# Nanobody variants against a DUF1840 domain-containing protein

Target, a DUF1840 domain-containing protein from Pseudomonadota: MSLYRFKSRETGDLVMLAQHGKRLLEILGKDPSGPGVVMHQQMPAAIQAIRDAIVLEEADQKRQIEEAAARGDVAPVFDQVSLRMRSAPFIEMLERCEKAGVEIVWGV

Starting nanobody (VHH): EVQLVESGGGLVQPGRSLTLSCAASGFTSSITYMGWYRQAPGKQRELVAAILGGEPRYADSVKGRFTISRDNAKNSIYLQMNSLRPEDTALYYCAALVSDVLQYYWGQGTQVTVSS

Predicted complex (target, then binder):
Amino acid sequence: MSLYRFKSRETGDLVMLAQHGKRLLEILGKDPSGPGVVMHQQMPAAIQAIRDAIVLEEADQKRQIEEAAARGDVAPVFDQVSLRMRSAPFIEMLERCEKAGVEIVWGV
Amino acid sequence: EVQLVESGGGLVQPGRSLTLSCAASGFTSSITYMGWYRQAPGKQRELVAAILGGEPRYADSVKGRFTISRDNAKNSIYLQMNSLRPEDTALYYCAALVSDVLQYYWGQGTQVTVSS
């Protein structure tokens, strides 16, 4: 199990499990396999993409519960730590870095 | 360079249907996400429907009534809105995310008004 490290001179490092970091980068349309950057100008779009992904995940989970109930099946079980909870520190980092005009990097 | 142009809005009675269109032009990189959003007076803009990785996804409030589709040959997306309700009244926006630059592009919006 490896770690992802997001770095910024504004906030310091944000460290998470590699699977969670890869998920966030996929939401942003970034390549998780190498180094990269989010420039401060891109941060409003990054925040929007993550918030949209959260809305869509929660709607999809609700749909799965409703469909299982309609079939008389046992409700599906989802990860106890949701995308909303996992992404909250990263959204906070993006908000601070956007305001400060400072980039976020990884893989360096 | 990049443009998103919405069309198809209008005034309709409750229970009727509308189809919104969004034409995209000027994109030089792959669009990783396209979606429809709406903003009612005095409310925050909310996601309505999106195509993510080729898969249609819907907000809970419109599930079963709205259908999003994409025509890659025309570089367009559509929102079929059935069984319209007064609470669907809003300015509807098309948006696209281009991953290379991590940039959301927004259209100007098309007004949908559902009223007797």

The site was mostly helical. It ran from target Gln42 past Ala45, Ala49, Asp52 and Leu56 to Lys62 and Glu66, and included Glu26 to Lys30 and the strand residues Val37 and Val38. Numbering is sequential along each chain and follows no antibody scheme. All structures and binding effects here were computed, not measured.

## Step 1: p.Tyr104Arg

Binder Tyr104, in CDR3, lay against target Ala45, Gln48 and Ala49 and hydrogen-bonded to Asp52. The change to arginine seemed to hurt predicted binding badly. No reliable pose emerged. Arginine could in principle pair with Asp52, but probably covered the alanines less well than a ring.

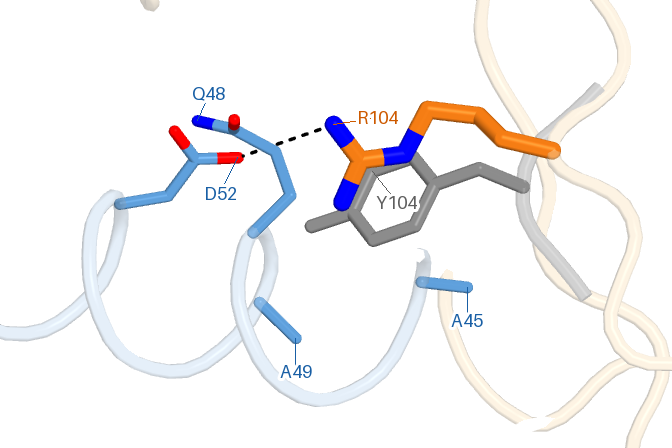
p.Tyr104Arg near target Ala45, Gln48, Ala49 and Asp52, with the old side chain gray, the new one orange and target residues blue. Throughout, dashed lines are the polar contacts of just the one model drawn; the text counts only contacts that most of the models share.

## Step 2: p.Arg57Thr

Binder Arg57, in CDR2, rested on target Leu56. Swapped into the current lead, still the starting design, threonine impaired predicted binding. The pose was uncertain, but threonine may have been too short to reach the leucine.

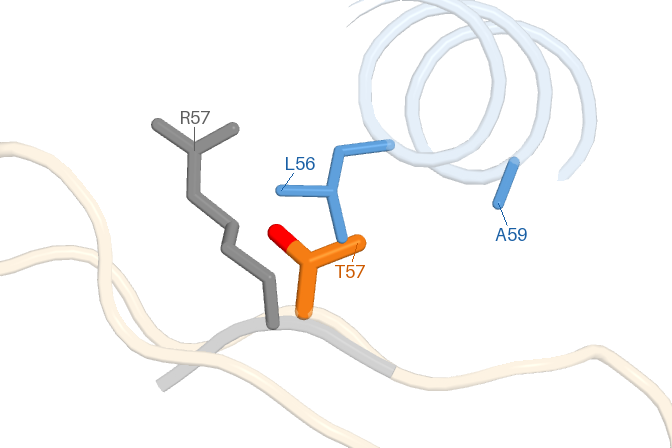
p.Arg57Thr near target Leu56 and Ala59.

## Step 3: p.Tyr104Gly

This change removed the binder side chain spanning target Ala45 to Asp52. The prediction marked it as affinity-reducing. The variant could not be placed confidently. Lost packing was a likely cause, though the contacts did not explain why glycine cost less than arginine.

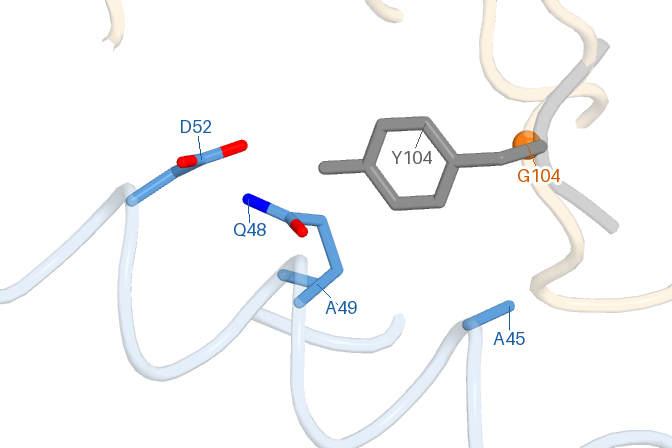
p.Tyr104Gly overlaid on the earlier pose, with target Ala45, Gln48, Ala49 and Asp52.

## Step 4: p.Val101Leu + p.Leu102His

In the binder's CDR3, Val101 made a backbone hydrogen bond to target Gln42, and Leu102 nestled among target Leu28, Lys30, Val38, Gln42 and Ala46. The variant was predicted to bind far less strongly than the current lead. It had no dependable pose. Polar histidine may have suited that largely nonpolar patch poorly, but neither change was tested alone.

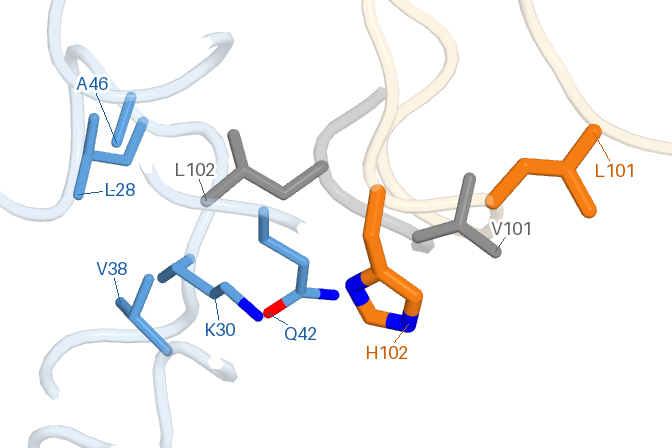
p.Val101Leu + p.Leu102His overlaid on the earlier pose, with target Leu28, Lys30, Val38, Gln42 and Ala46.

## Step 5: p.Arg57Glu

Glutamate reversed the charge of binder Arg57, which lay on target Leu56. In the model, this seemed to hurt binding greatly. The placement was unreliable. Since glutamate fared worse than threonine, a negative charge near target Asp60 may have compounded the loss of packing.

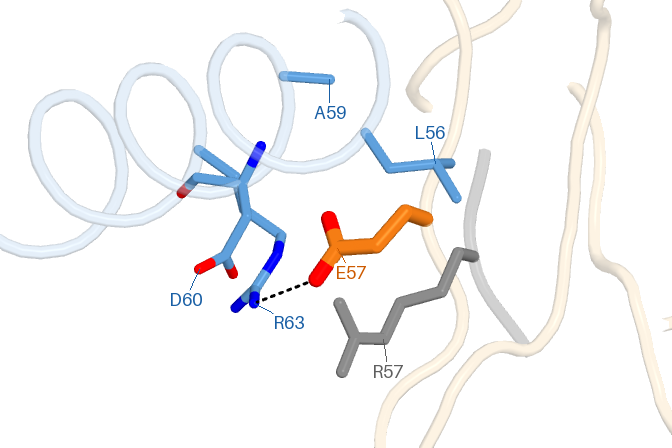
p.Arg57Glu near target Leu56, Ala59, Asp60 and Arg63.

## Step 6: p.Leu97Val

Binder Leu97, in CDR3, only grazed target Ile27 and Ala49. Placed in the current lead, valine weakened modelled binding. No pose was trustworthy, but a shorter side chain plausibly withdrew from an already marginal contact.

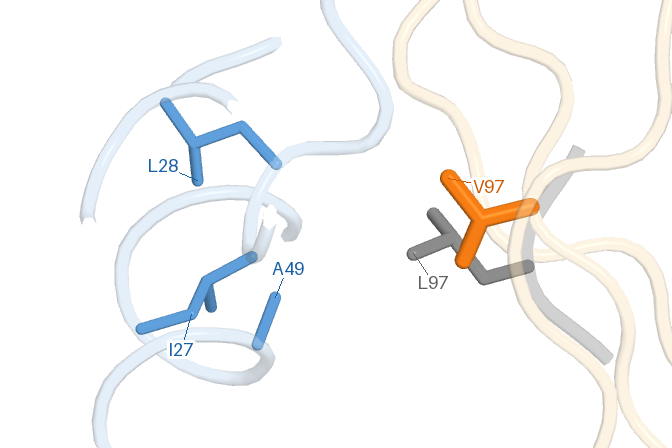
p.Leu97Val near target Ile27, Leu28 and Ala49.

## Step 7: p.Tyr104Gln

Glutamine replaced the binder ring covering target Ala45, Gln48 and Ala49. Its computed effect was strongly affinity-reducing. The pose was unresolved. Glutamine can form hydrogen bonds, so that ability alone was apparently not enough.

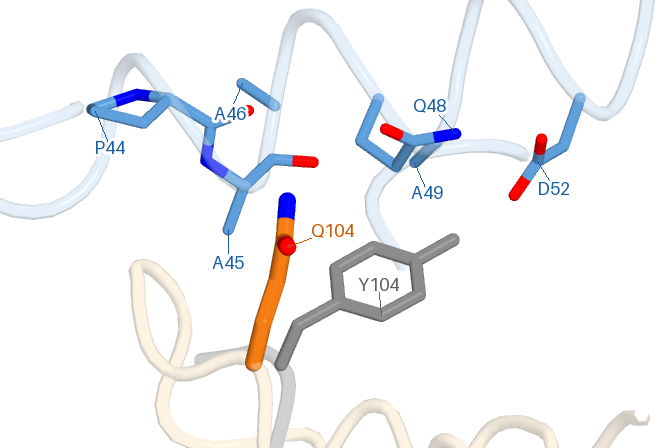
p.Tyr104Gln overlaid on the earlier pose, with target residues including Ala45, Gln48, Ala49 and Asp52.

## Step 8: p.Thr32Asn

Binder Thr32, in CDR1, had no consistent target contact. The asparagine variant was predicted to bind far more strongly and became the current lead.

Asn32 brushed target Gly29, binder Tyr104 gained a hydrogen bond to the target Ala49 backbone, and binder Asp60 no longer sat near the like-charged target Glu66. An amide may suit the exposed backbone around a glycine, but these small shifts did not fully explain so large a gain.

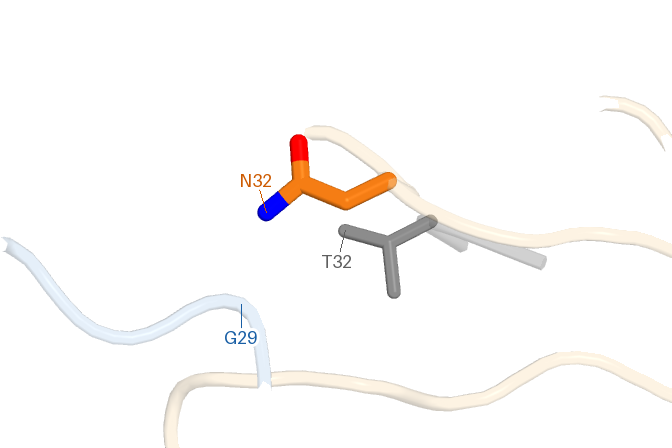
p.Thr32Asn near target Gly29.

## Step 9: p.Tyr58Met + p.Tyr104Ile

Binder Tyr58, in CDR2, skimmed target Leu56 and Ala59, while Tyr104 covered its helical patch and bonded to the target Ala49 backbone. Together the changes seemed to hurt predicted binding severely. No credible pose resulted. Earlier steps made the loss of Tyr104 the likelier cause, although its share could not be separated.

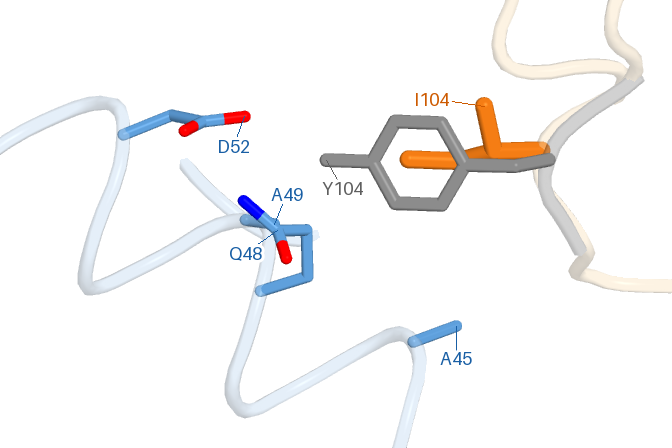
p.Tyr104Ile overlaid on the earlier pose, with target Ala45, Gln48, Ala49 and Asp52.

## Step 10: p.Asn32Ser + p.Tyr104Phe

Binder Asn32 lightly touched target Gly29, and binder Tyr104 both packed against the helix and hydrogen-bonded to it. Swapped into the current lead, the pair sharply impaired predicted binding. The pose was doubtful. Phenylalanine kept the ring, so the missing hydroxyl, the loss of Asn32 or both could have been responsible.

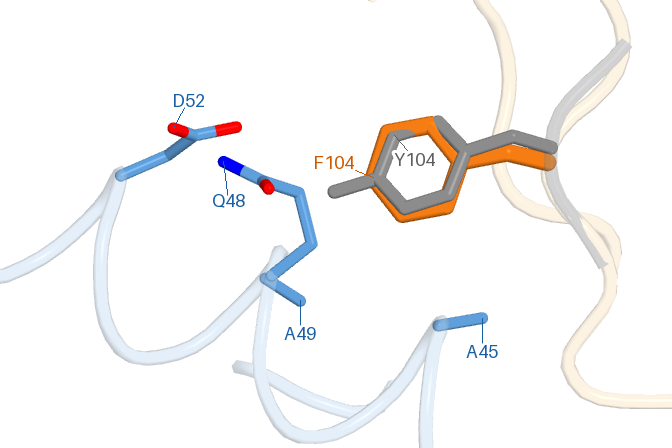
p.Tyr104Phe near target Ala45, Gln48, Ala49 and Asp52.

## Step 11: p.Leu97Phe

Binder Leu97 made glancing contact with target Ile27, Leu28 and Ala49. Phenylalanine was predicted to be affinity-reducing. The ring pressed on target Leu28 and binder Tyr33 gained a hydrogen bond to target Asp52, but Tyr104 lost its bond to the Ala49 backbone. The larger residue may have fitted awkwardly among its neighbours.

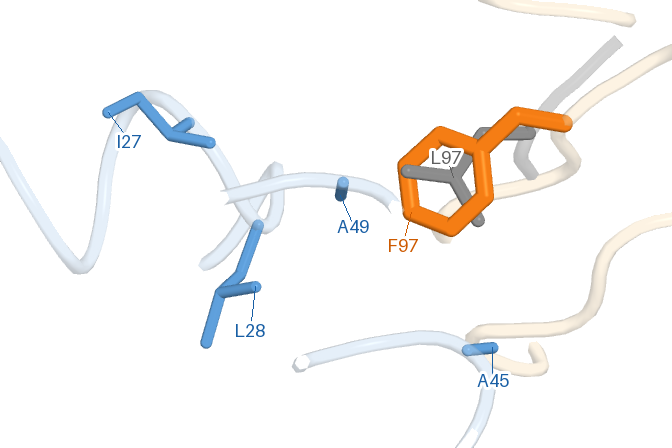
p.Leu97Phe near target Ile27, Leu28, Ala45 and Ala49.

## Step 12: p.Tyr33Ile + p.Leu97Phe

In the current lead, CDR1 Tyr33 only just reached target Asp52, and Leu97 sat loosely by target Ile27, Leu28 and Ala49. The variant seemed to bind more strongly in the model, and both changes were carried forward.

Ile33 settled on target Ala49, and Phe97 now contacted Ala45 and Ala49 as well as Leu28. Binder Asn32 gained a hydrogen bond to the target Ile27 backbone, while Leu102 lost its packing with target Ala46 and Tyr104 its bond to the Ala49 backbone. Since Phe97 alone was unfavourable, the smaller Ile33 may have made room for the ring. Ile33 was not tested by itself.

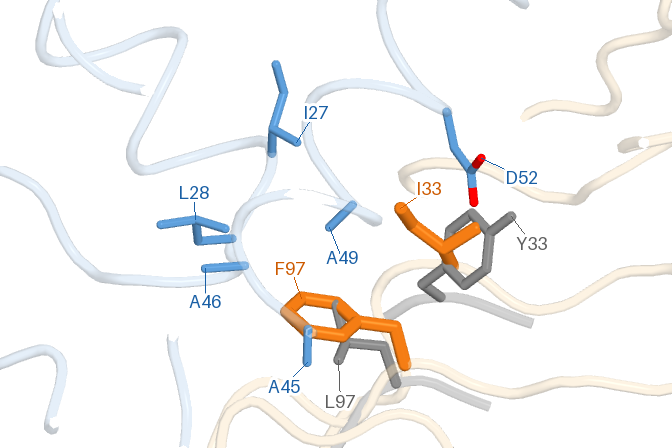
p.Tyr33Ile + p.Leu97Phe near target Ile27, Leu28, Ala45, Ala46, Ala49 and Asp52.

## Step 13: p.Tyr104Pro

Binder Tyr104 now hydrogen-bonded to target Asp52 and still covered Ala45, Gln48 and Ala49. Proline seemed to hurt predicted binding greatly. There was no convincing pose. Proline offered neither an aromatic face nor a hydroxyl, and may also have distorted CDR3.

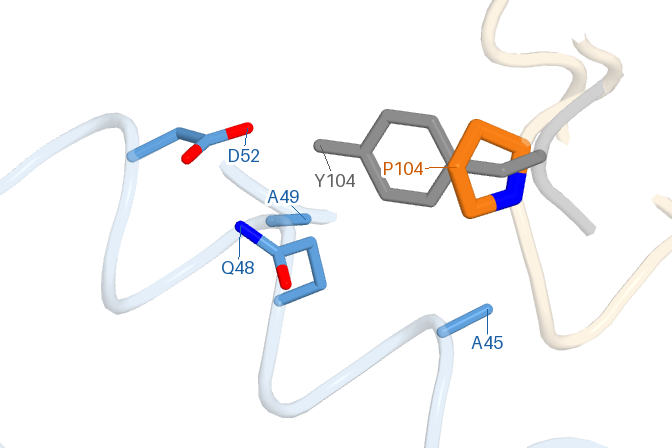
p.Tyr104Pro overlaid on the earlier pose, with target Ala45, Gln48, Ala49 and Asp52.

## Step 14: p.Tyr104Val

Valine replaced the same binder tyrosine, which stretched from target Ala45 to Asp52. In the current lead, it severely impaired modelled binding. Its placement was uncertain, but valine was probably too short to span the patch.

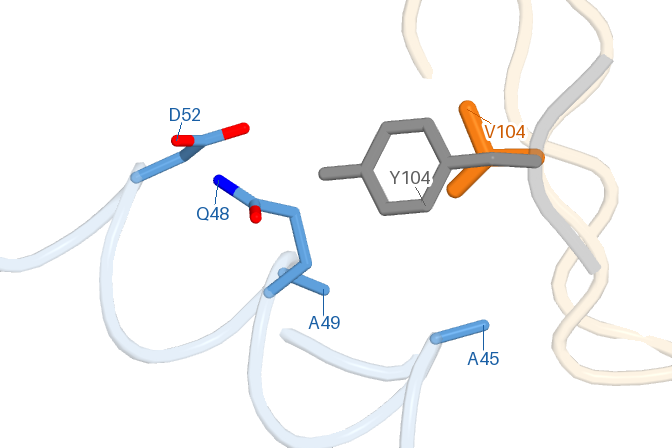
p.Tyr104Val overlaid on the earlier pose, with target Ala45, Gln48, Ala49 and Asp52.

## Step 15: p.Tyr104Leu

Leucine took the place of binder Tyr104 over target Ala45, Gln48 and Ala49. The predicted effect was strongly affinity-reducing. No firm pose emerged. Nonpolar bulk apparently could not replace a flat ring with a polar tip.

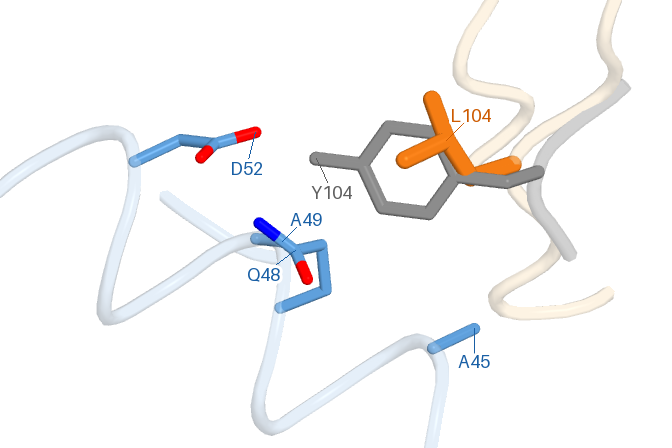
p.Tyr104Leu overlaid on the earlier pose, with target Ala45, Gln48, Ala49 and Asp52.

## Step 16: p.Thr28Ile

Binder Thr28, in CDR1, made no lasting contact with the target. The isoleucine variant was predicted to bind more strongly than the current lead and replaced it. Ile28 had no steady contact either, but Tyr104 regained its hydrogen bond to the target Ala49 backbone. An indirect effect on loop shape was possible, though the contacts did not establish one.

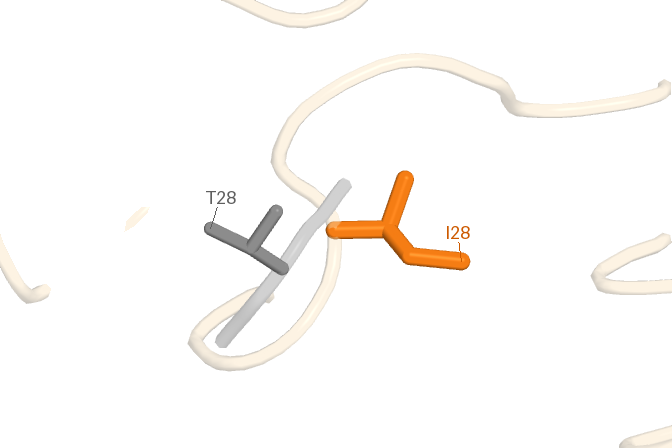
p.Thr28Ile, with no target residue near enough to draw.

## Step 17: p.Tyr104Leu

Leucine was tried again, with binder Tyr104 now bonded to both target Asp52 and the Ala49 backbone. The change seemed to hurt predicted binding badly. The pose was again unreliable, and leucine's side chain could have supplied neither hydrogen bond.

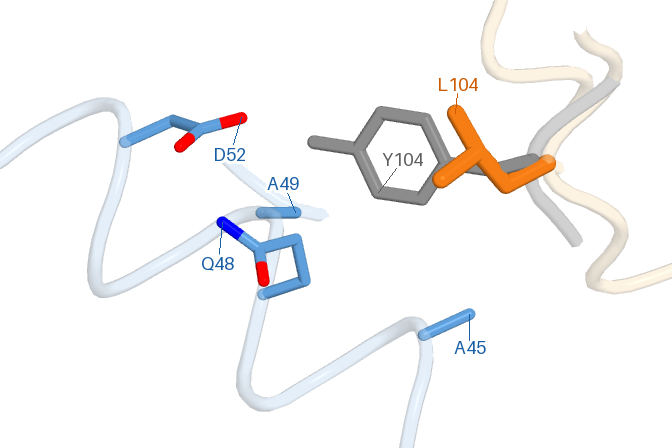
p.Tyr104Leu overlaid on the earlier pose, with target Ala45, Gln48, Ala49 and Asp52.

## Step 18: p.Gln103Glu

Binder Gln103, in CDR3, grazed target Ala45. Swapped into the current lead, glutamate left predicted binding about the same and was not kept. Glu103 touched Ala45 just as lightly, suggesting a peripheral position that tolerated the charge.

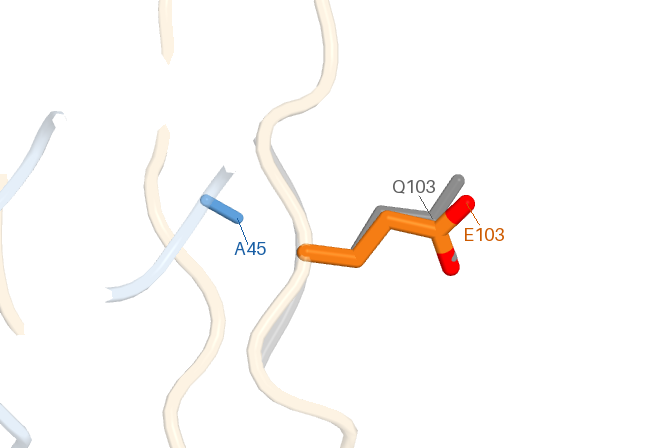
p.Gln103Glu near target Ala45.

## p.Thr28Ile + p.Thr32Asn + p.Tyr33Ile + p.Leu97Phe

The best design overall carried these four changes. It had a confidently modelled interface and was predicted to bind far better than the start.

Final sequence: EVQLVESGGGLVQPGRSLTLSCAASGFISSINIMGWYRQAPGKQRELVAAILGGEPRYADSVKGRFTISRDNAKNSIYLQMNSLRPEDTALYYCAAFVSDVLQYYWGQGTQVTVSS

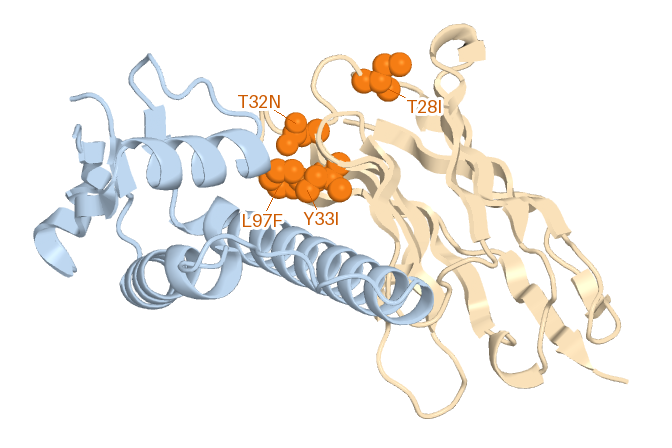
The whole final complex, with the target pale blue, the binder pale orange and side chains that differ from the start as orange spheres.

## What the target wanted from a binder

The predictions favoured tyrosine at binder position 104, lying across target Ala45, Gln48 and Ala49 and hydrogen-bonding to Asp52 and the Ala49 backbone. They also favoured nonpolar Ile33 and Phe97 together over target Leu28, Ala45 and Ala49. Position 32 did best with asparagine, which in the final model bonded to the backbone of target Glu26 and Ile27. Isoleucine at 28 helped without a steady contact.

Binder Arg57 on target Leu56 was worth keeping, as was the Val101 and Leu102 pair by target Lys30, Val38 and Gln42. Framework contacts were present but never varied: binder Tyr37 and Leu47 met target Asp52, and binder Asp60 and Lys63 formed salt bridges with target Lys62 and Glu66, respectively.

The predictions argued against every replacement tried for Tyr104, a short or acidic residue at 57, valine at 97, Leu101 combined with His102, and Phe97 while Tyr33 remained.